The target is a YhbY family RNA-binding protein from a Spirochaetota bacterium.

Target sequence: MNSIPRKKIKYLKACAHGMKPVVLIGKNGLSQAVLNAIDEVLLSHELIKIKFIDCKEERRELAQQIVEKTGSSLVTMIGNVLIIYRQHPEAEKRQYELAAM

Starting nanobody, numbered sequentially along the chain: EVQLVESGGGVVQPGGSLRLSCVASRIDVRIALMAWYRQTPGNQRDWLATIAPLDITIYADSVKGRFTVSRDNAKNTVYLQMNSLRPEDTALYYCRDKPSNYWGQGTLVTVSS

Structure prediction before any mutation:
């Protein structure tokens, strides 16, 4: 329940392969407005890419804060792109048929 | 604009096989996240199978072992191979590009004796 099995992580990484980032995070870091935007996009899409711009040294710390504060799960981080997943609370709205795995 | 065209439906006897095709334009099926659904009158569309990049596939329990999703990158086409068809498989079948939420028009499969 609290951990995502490796098989499901592999599937989610593949699903995200062709996606474009929907959130850009720069040197100004995480405001409450940015966190609210991430929360909204997670509700709509469940699986998203976030791109860090000009914040190489901070991006790992920012990624951890995003995961903690949005209640999402880390799928992976590739360079300056963070991929996170949070399933919709309503099962009928979930888009990534993970229960079938 | 993205376009998806399903074909290959028809009338088949129980136990028979059909292969459905989904020809895509304006998206590259090699890296696409594509899924098949079916719909009977009065019901919601039911998810059947998903194919992700690197040929990672998942199936609904109702079709696992009978249906296989695949793709042909050269033809920019995704397939649904349906074997051991049953009357309850009669439905309108759709392919979908999940990120764009574009759907095809559907292709009808009728399984009857």
């Amino acid at each position: 329940m609290n951990s995502i099995p490796r098989k499901k992580i592999k599937y989610l990484k593949a699903c995200a392969h062709g996606m474009k980032p929907v959130v850009l995070i720069g040197k100004n870091g995480l405001s409450q407005a940015v966190l609210n935007a991430i929360d909204e996009v997670l509700l709509s899409h469940e699986l998203i890419k976030i791109k860090f711009i000009d914040c190489k040294e901070e991006r790992r710390e920012l990624a951890q804060q995003i995961v903690e504060k949005t209640g999402s799960s880390l799928v992976t981080m590739i360079g300056n792109v963070l991929i996170i997943y949070r399933q919709h609370p309503e099962a009928e709205k979930r888009q990534y048929e993970l229960a079938a795995m | 604009e993205v376009q998806l065209v399903e074909s290959g439906g028809g009338v088949v006897q129980p136990g028979g096989s059909l292969r459905l095709s989904c020809v895509a334009s304006r998206i590259d099926v090699r890296i696409a996240l594509m899924a098949w659904y079916r719909q009977t009158p009065g019901n919601q569309r039911d998810w059947l199978a998903t194919i992700a990049p690197l040929d990672i596939t998942i199936y609904a329990d109702s079709v696992k072992g009978r249906f296989t999703v695949s793709r042909d990158n050269a033809k920019n086409t995704v397939y649904l191979q349906m074997n051991s068809l049953r009357p309850e498989d009669t439905a309108l079948y759709y392919c979908r590009d999940k990120p764009s939420n574009y759907w095809g028009q559907g292709t009808l499969v009728t399984v009857s004796s």

All structures and binding effects described here are computed predictions, not experimental observations.

The first variant changes the nanobody's leucine 33 to glutamine, isoleucine 56 to leucine, isoleucine 58 to valine and tyrosine 59 to lysine, which is expected to hurt binding. In the starting design, the initial template, Leu33 in CDR1 rests on target Cys15, while Ile56 and Ile58 in CDR2 flank target Tyr11. The variant has no reliable placement, perhaps because polar glutamine suits this nonpolar patch poorly, and is dropped.

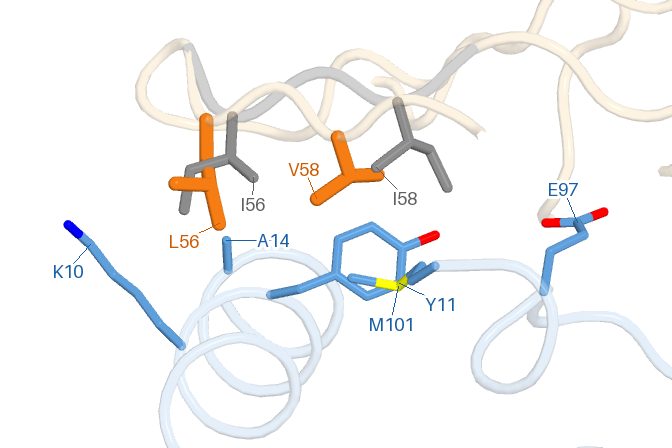
Isoleucine 56 to leucine and isoleucine 58 to valine near target Tyr11, Ala14 and Met101, with old side chains gray, new ones orange and target residues blue. Only one of the repeated predictions is pictured each time, with dashes for its possible hydrogen bonds; only those that persist from model to model count as bonds in the text.

Changing leucine 33 to serine and arginine 96 to lysine is also expected to hurt. Arg96, in CDR3, has no stable partner, so the evident loss is leucine's cover of target Cys15. The binding mode becomes uncertain, and the template stays.

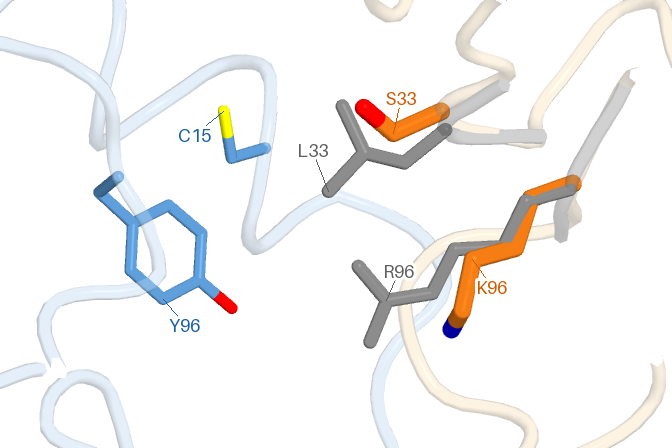
Leucine 33 to serine and arginine 96 to lysine, overlaid on the template's pose near target Cys15 and Tyr96.

Isoleucine 56 to valine, with arginine 96 to lysine, is expected to make little difference. The shorter valine keeps target Tyr11 and Ala14 but loses Lys10, and the lysine finds no lasting partner. Elsewhere, binder Ile31 leaves target His17 and binder Thr50 leaves target Tyr11. Both conservative changes seem tolerated, though the template is kept.

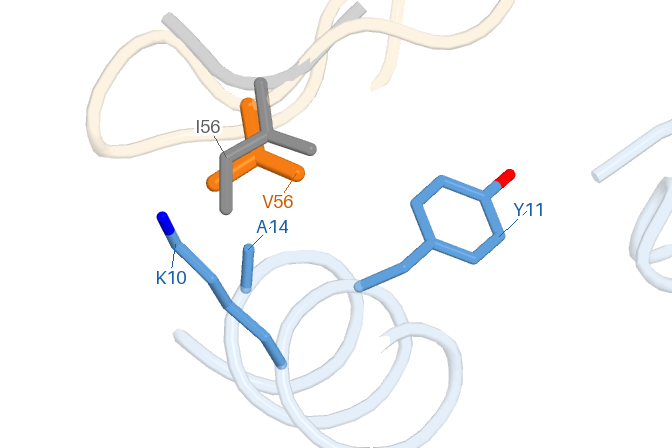
Isoleucine 56 to valine beside target Lys10, Tyr11 and Ala14.

Binding is expected to suffer greatly from threonine 50 to tryptophan with isoleucine 56 to phenylalanine. Both original CDR2 residues lie against target Tyr11, where two large rings may not fit. No dependable complex emerges, and neither change is kept.

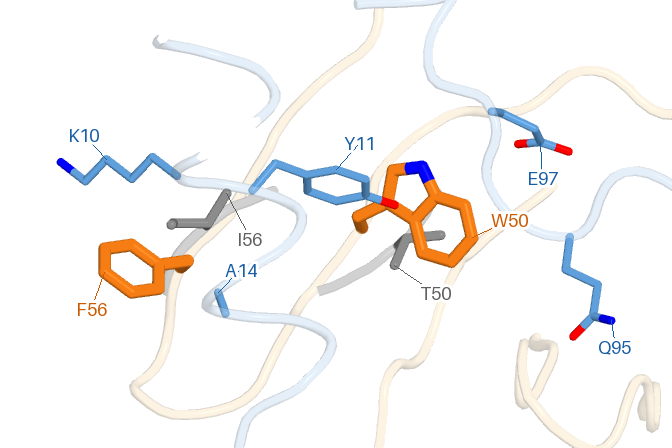
Threonine 50 to tryptophan and isoleucine 56 to phenylalanine near target Tyr11, Ala14 and Glu97.

The next variant combines leucine 33 to tyrosine, alanine 52 to isoleucine, isoleucine 58 to lysine and tyrosine 59 to phenylalanine, and is expected to hurt badly. Binder Leu33 and Ala52 meet the helical target residues Cys15 and Ala14, so added bulk could push the helix away. Lysine also brings charge where Ile58 meets target Tyr11, Glu97 and Met101. Without a reliable pose, these explanations remain tentative.

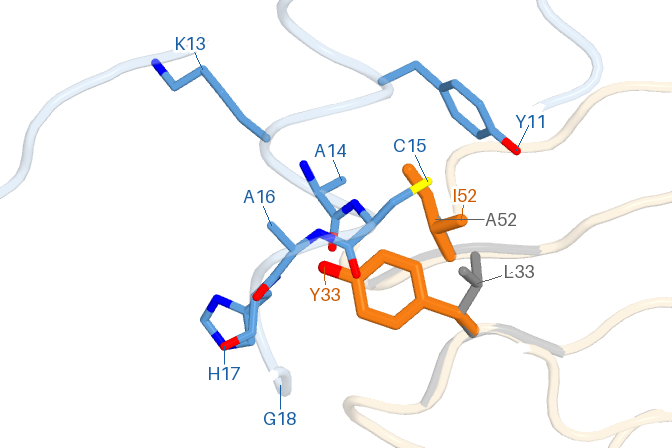
Leucine 33 to tyrosine and alanine 52 to isoleucine, overlaid on the template's pose near target Ala14, Cys15 and His17.

Leucine 33 to glycine, threonine 50 to leucine, tyrosine 59 to aspartate and lysine 98 to aspartate are together expected to hurt severely. In the template, CDR3's Lys98 forms a salt bridge with target Glu97 and a hydrogen bond to the backbone of target Gln95. Aspartate would turn that attraction into repulsion, one plausible reason among four changes why no clear pose appears.

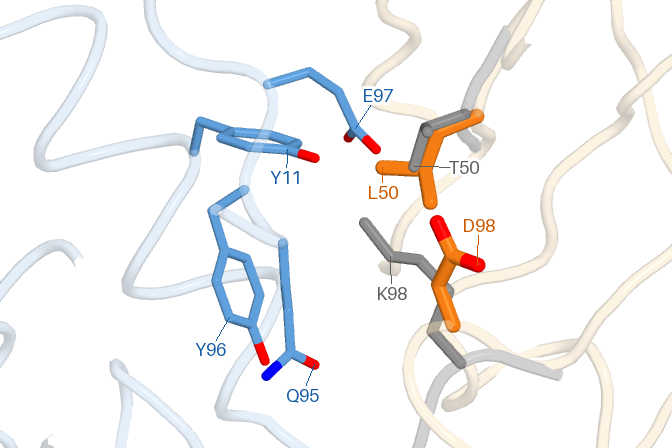
Lysine 98 to aspartate and threonine 50 to leucine, overlaid on the template's pose near target Tyr11, Gln95 and Glu97.

With isoleucine 31 to threonine, leucine 33 to isoleucine, threonine 50 to arginine and lysine 98 to histidine, the expected harm is again large. Histidine is mostly neutral and would poorly replace the salt bridge to target Glu97, while arginine may be too long for threonine's place beside target Tyr11. The complex is unresolved, and the template stands.

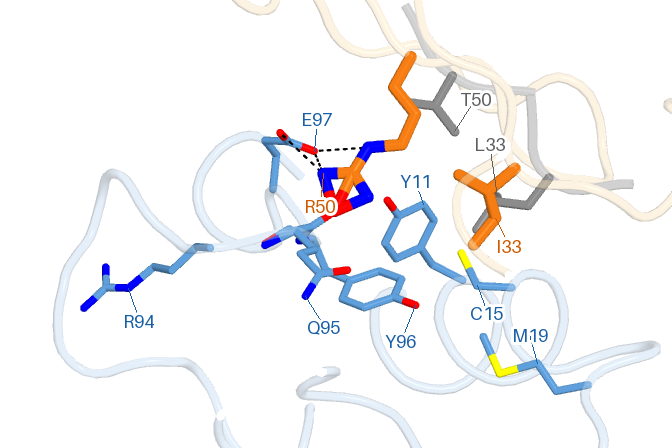
Threonine 50 to arginine and leucine 33 to isoleucine near target Tyr11, Cys15 and Glu97.

Isoleucine 31 to valine and lysine 98 to glutamate are expected to hurt considerably, and no trustworthy pose results. Valine only trims the side chain touching target His17, a contact already lost once at little cost. The likelier cause is the negative charge now facing target Glu97.

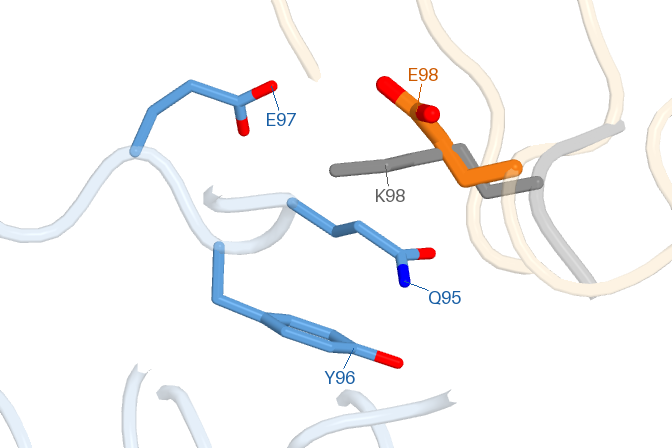
Lysine 98 to glutamate, overlaid on the template's pose near target Gln95, Tyr96 and Glu97.

A variant carrying leucine 33 to tyrosine, alanine 52 to serine, isoleucine 56 to valine and isoleucine 58 to serine is expected to hurt markedly. Val56 was tolerated earlier, so suspicion falls on the ring near target Cys15 and the hydroxyls replacing nonpolar contacts with target Ala14, Tyr11 and Met101. Its placement is uncertain, and it is discarded.

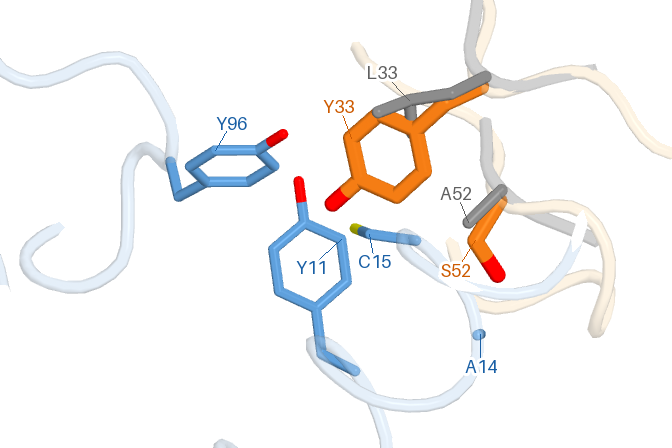
Leucine 33 to tyrosine and alanine 52 to serine, overlaid on the template's pose near target Tyr11, Ala14 and Cys15.

Leucine 33 to isoleucine, isoleucine 56 to valine, isoleucine 58 to valine and arginine 96 to lysine are jointly expected to help. Ile33 keeps target Cys15, Val56 keeps Tyr11 and Ala14, and Val58 keeps Tyr11 and Met101, although the valines give up Lys10 and Glu97. Binder Ala52 now also reaches target Cys15, while binder Ile31 loses target His17. Compact side chains may let the helix sit closer. Since Val56 and Lys96 alone were neutral, the gain probably involves position 33, position 58 or both. This variant becomes the template.

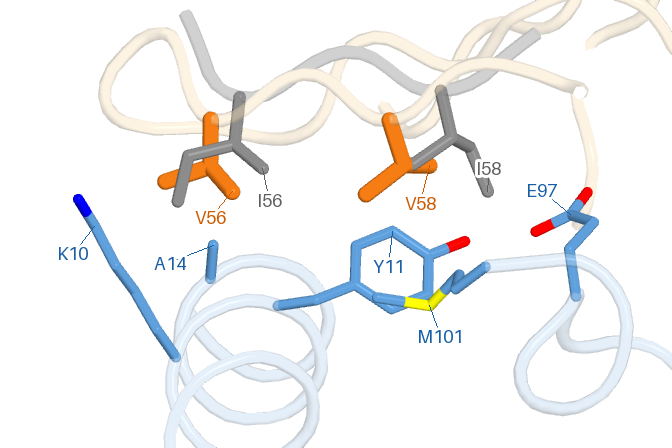
Isoleucines 56 and 58 to valine beside target Lys10, Tyr11, Ala14, Glu97 and Met101.

On this template, alanine 52 to glycine, proline 53 to tryptophan, valine 56 to leucine and valine 58 to glutamine are expected to hurt substantially. Binder Ala52 and Pro53 fit against target Ala14, with Pro53 also touching target His17. Replacing both may loosen CDR2 while crowding the helix, and the variant has no settled position.

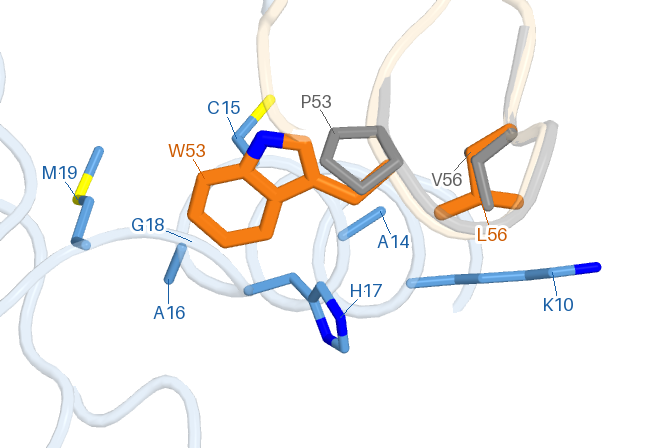
Proline 53 to tryptophan and valine 56 to leucine, overlaid on the template's pose near target Lys10, Ala14 and His17.

A heavy cost is likewise expected from alanine 52 to glycine, proline 53 to glycine, leucine 54 to alanine and valine 56 to tyrosine. These strip away side chains that meet target Ala14, Cys15 and His17, and put a large ring by target Tyr11. Adjacent glycines may also leave the loop too flexible, consistent with the uncertain pose.

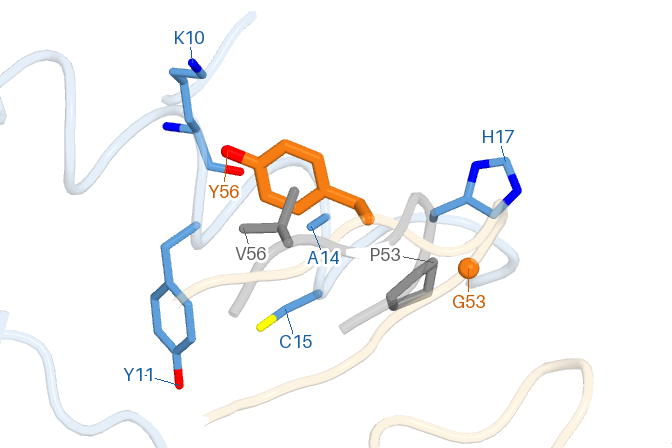
Valine 56 to tyrosine and proline 53 to glycine near target Tyr11, Ala14 and His17.

Changing isoleucine 33 to valine and proline 53 to leucine is expected to hurt greatly. Valine has less reach toward target Cys15, and leucine lacks the ring that constrains the backbone beside target Ala14 and His17. No convincing complex forms, and every variant replacing Pro53 has fared poorly, though always with other changes.

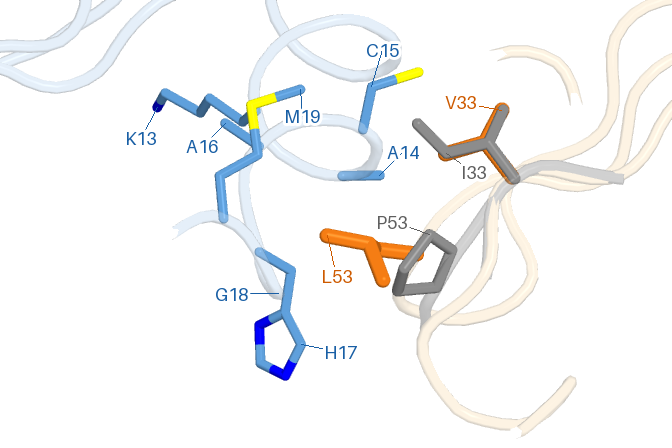
Proline 53 to leucine and isoleucine 33 to valine, overlaid on the template's pose near target Ala14, Cys15 and His17.

Threonine 50 to alanine, alanine 52 to glycine, valine 58 to leucine and tyrosine 59 to leucine are expected to do serious harm. The first two remove atoms that touch target Tyr11, Ala14 and Cys15, and Leu58 reshapes the contact with target Met101. Tyr59 only grazes target Ala100 in the starting design. The pose is unreliable, possibly from lost packing, and the template remains.

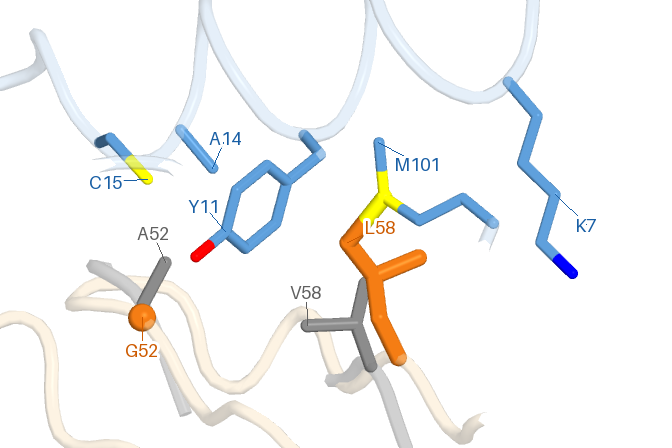
Valine 58 to leucine and alanine 52 to glycine near target Tyr11, Ala14, Cys15 and Met101.

The combination of leucine 54 to glycine, valines 56 and 58 to isoleucine and lysine 96 to arginine is expected to hurt. Three changes restore starting residues, undoing most of the earlier successful set, and glycine removes Leu54's contact with target His17. Either could explain the ill-defined binding mode, and the variant is set aside.

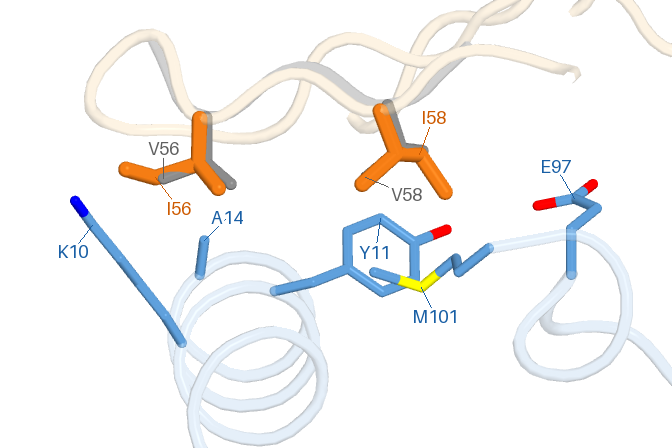
Valines 56 and 58 to isoleucine beside target Tyr11, Ala14 and Met101.

Isoleucine 33 to serine with leucine 54 to glycine is expected to help greatly, and this variant becomes the template. The nanobody shifts on the target. Position 33 leaves Cys15 for the target's loop residue Gln95, where serine nestles and forms hydrogen bonds involving both backbones. Gly54 only brushes target Cys15. Binder Thr50 moves from target Tyr11 to Glu97, Ala52 moves from the helix to target Tyr96, and Pro53 gains target Met19. Ser33 and Gly54 each appeared in a variant expected to hurt, so their benefit seems to depend on context: together, and alongside the two valines, they may permit a pose that larger side chains obstruct.

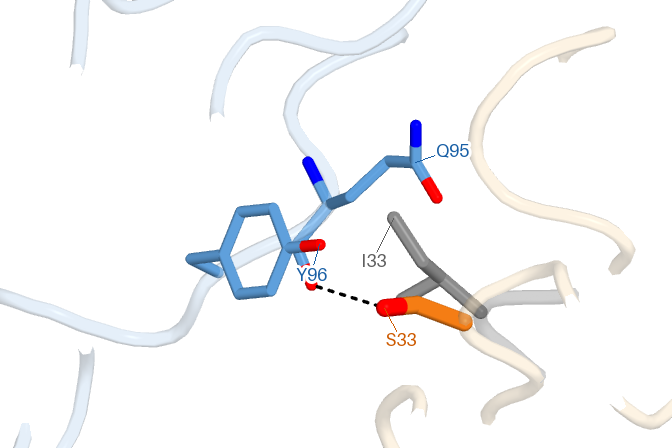
Isoleucine 33 to serine beside target Gln95 and Tyr96, with the old binder overlaid on the new pose.

Alanine 32 to aspartate, threonine 50 to serine, lysine 98 to leucine and asparagine 101 to phenylalanine are expected to hurt sharply. In the shifted template, Lys98 pairs with target Glu97 and hydrogen bonds to the backbone of target Arg94, neither of which a leucine side chain can do. The other changes alter a marginal contact with target Gln95, Thr50's fit against Glu97 and Asn101's against Glu92. No credible pose survives, and the template is retained.

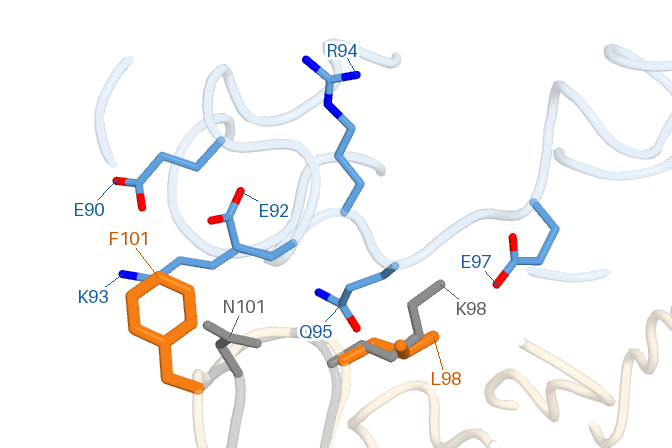
Lysine 98 to leucine and asparagine 101 to phenylalanine, overlaid on the template's pose near target Glu92, Arg94, Gln95 and Glu97.

The best design overall carries Ser33, Gly54, Val56, Val58 and Lys96. It has a confidently modelled interface and is predicted to bind far better than the start.

Final sequence: EVQLVESGGGVVQPGGSLRLSCVASRIDVRIASMAWYRQTPGNQRDWLATIAPGDVTVYADSVKGRFTVSRDNAKNTVYLQMNSLRPEDTALYYCKDKPSNYWGQGTLVTVSS

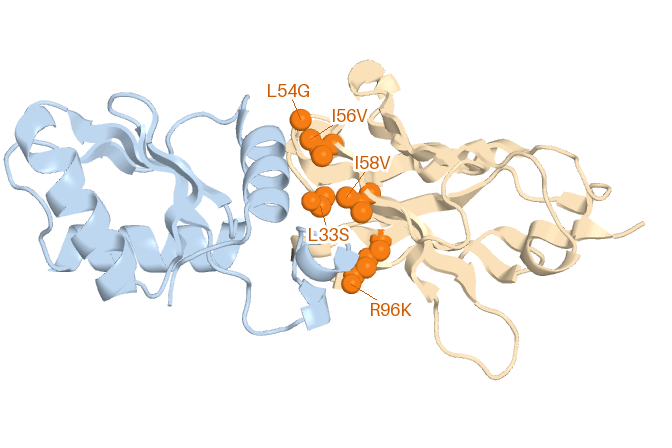
The final complex, with the target pale blue, the binder pale orange and side chains differing from the start as orange spheres.

For this target, the predictions favor polar partners along the stretch from Glu92 to Glu97. Binder Lys98 supplies a positive charge for target Glu97, and binder Trp47 and Thr50 add hydrogen bonds to the same residue. Binder Ser33, Lys96 and Lys98 hydrogen bond to the target backbone at Gln95, Glu92 and Arg94, respectively, while binder Pro99 lies against Gln95.

The neighboring surface favors compact nonpolar side chains: binder Val56 and Val58 around target Tyr11, and binder Ala52 and Pro53 against target Tyr96, with the proline also meeting Met19. Small residues at binder positions 33 and 54 are favored as a pair in this setting. Although no change was tested alone, the predictions argue against removing or reversing the charge at 98, replacing Pro53, adding bulk at 50, 52 or 56, and placing polar residues at 58.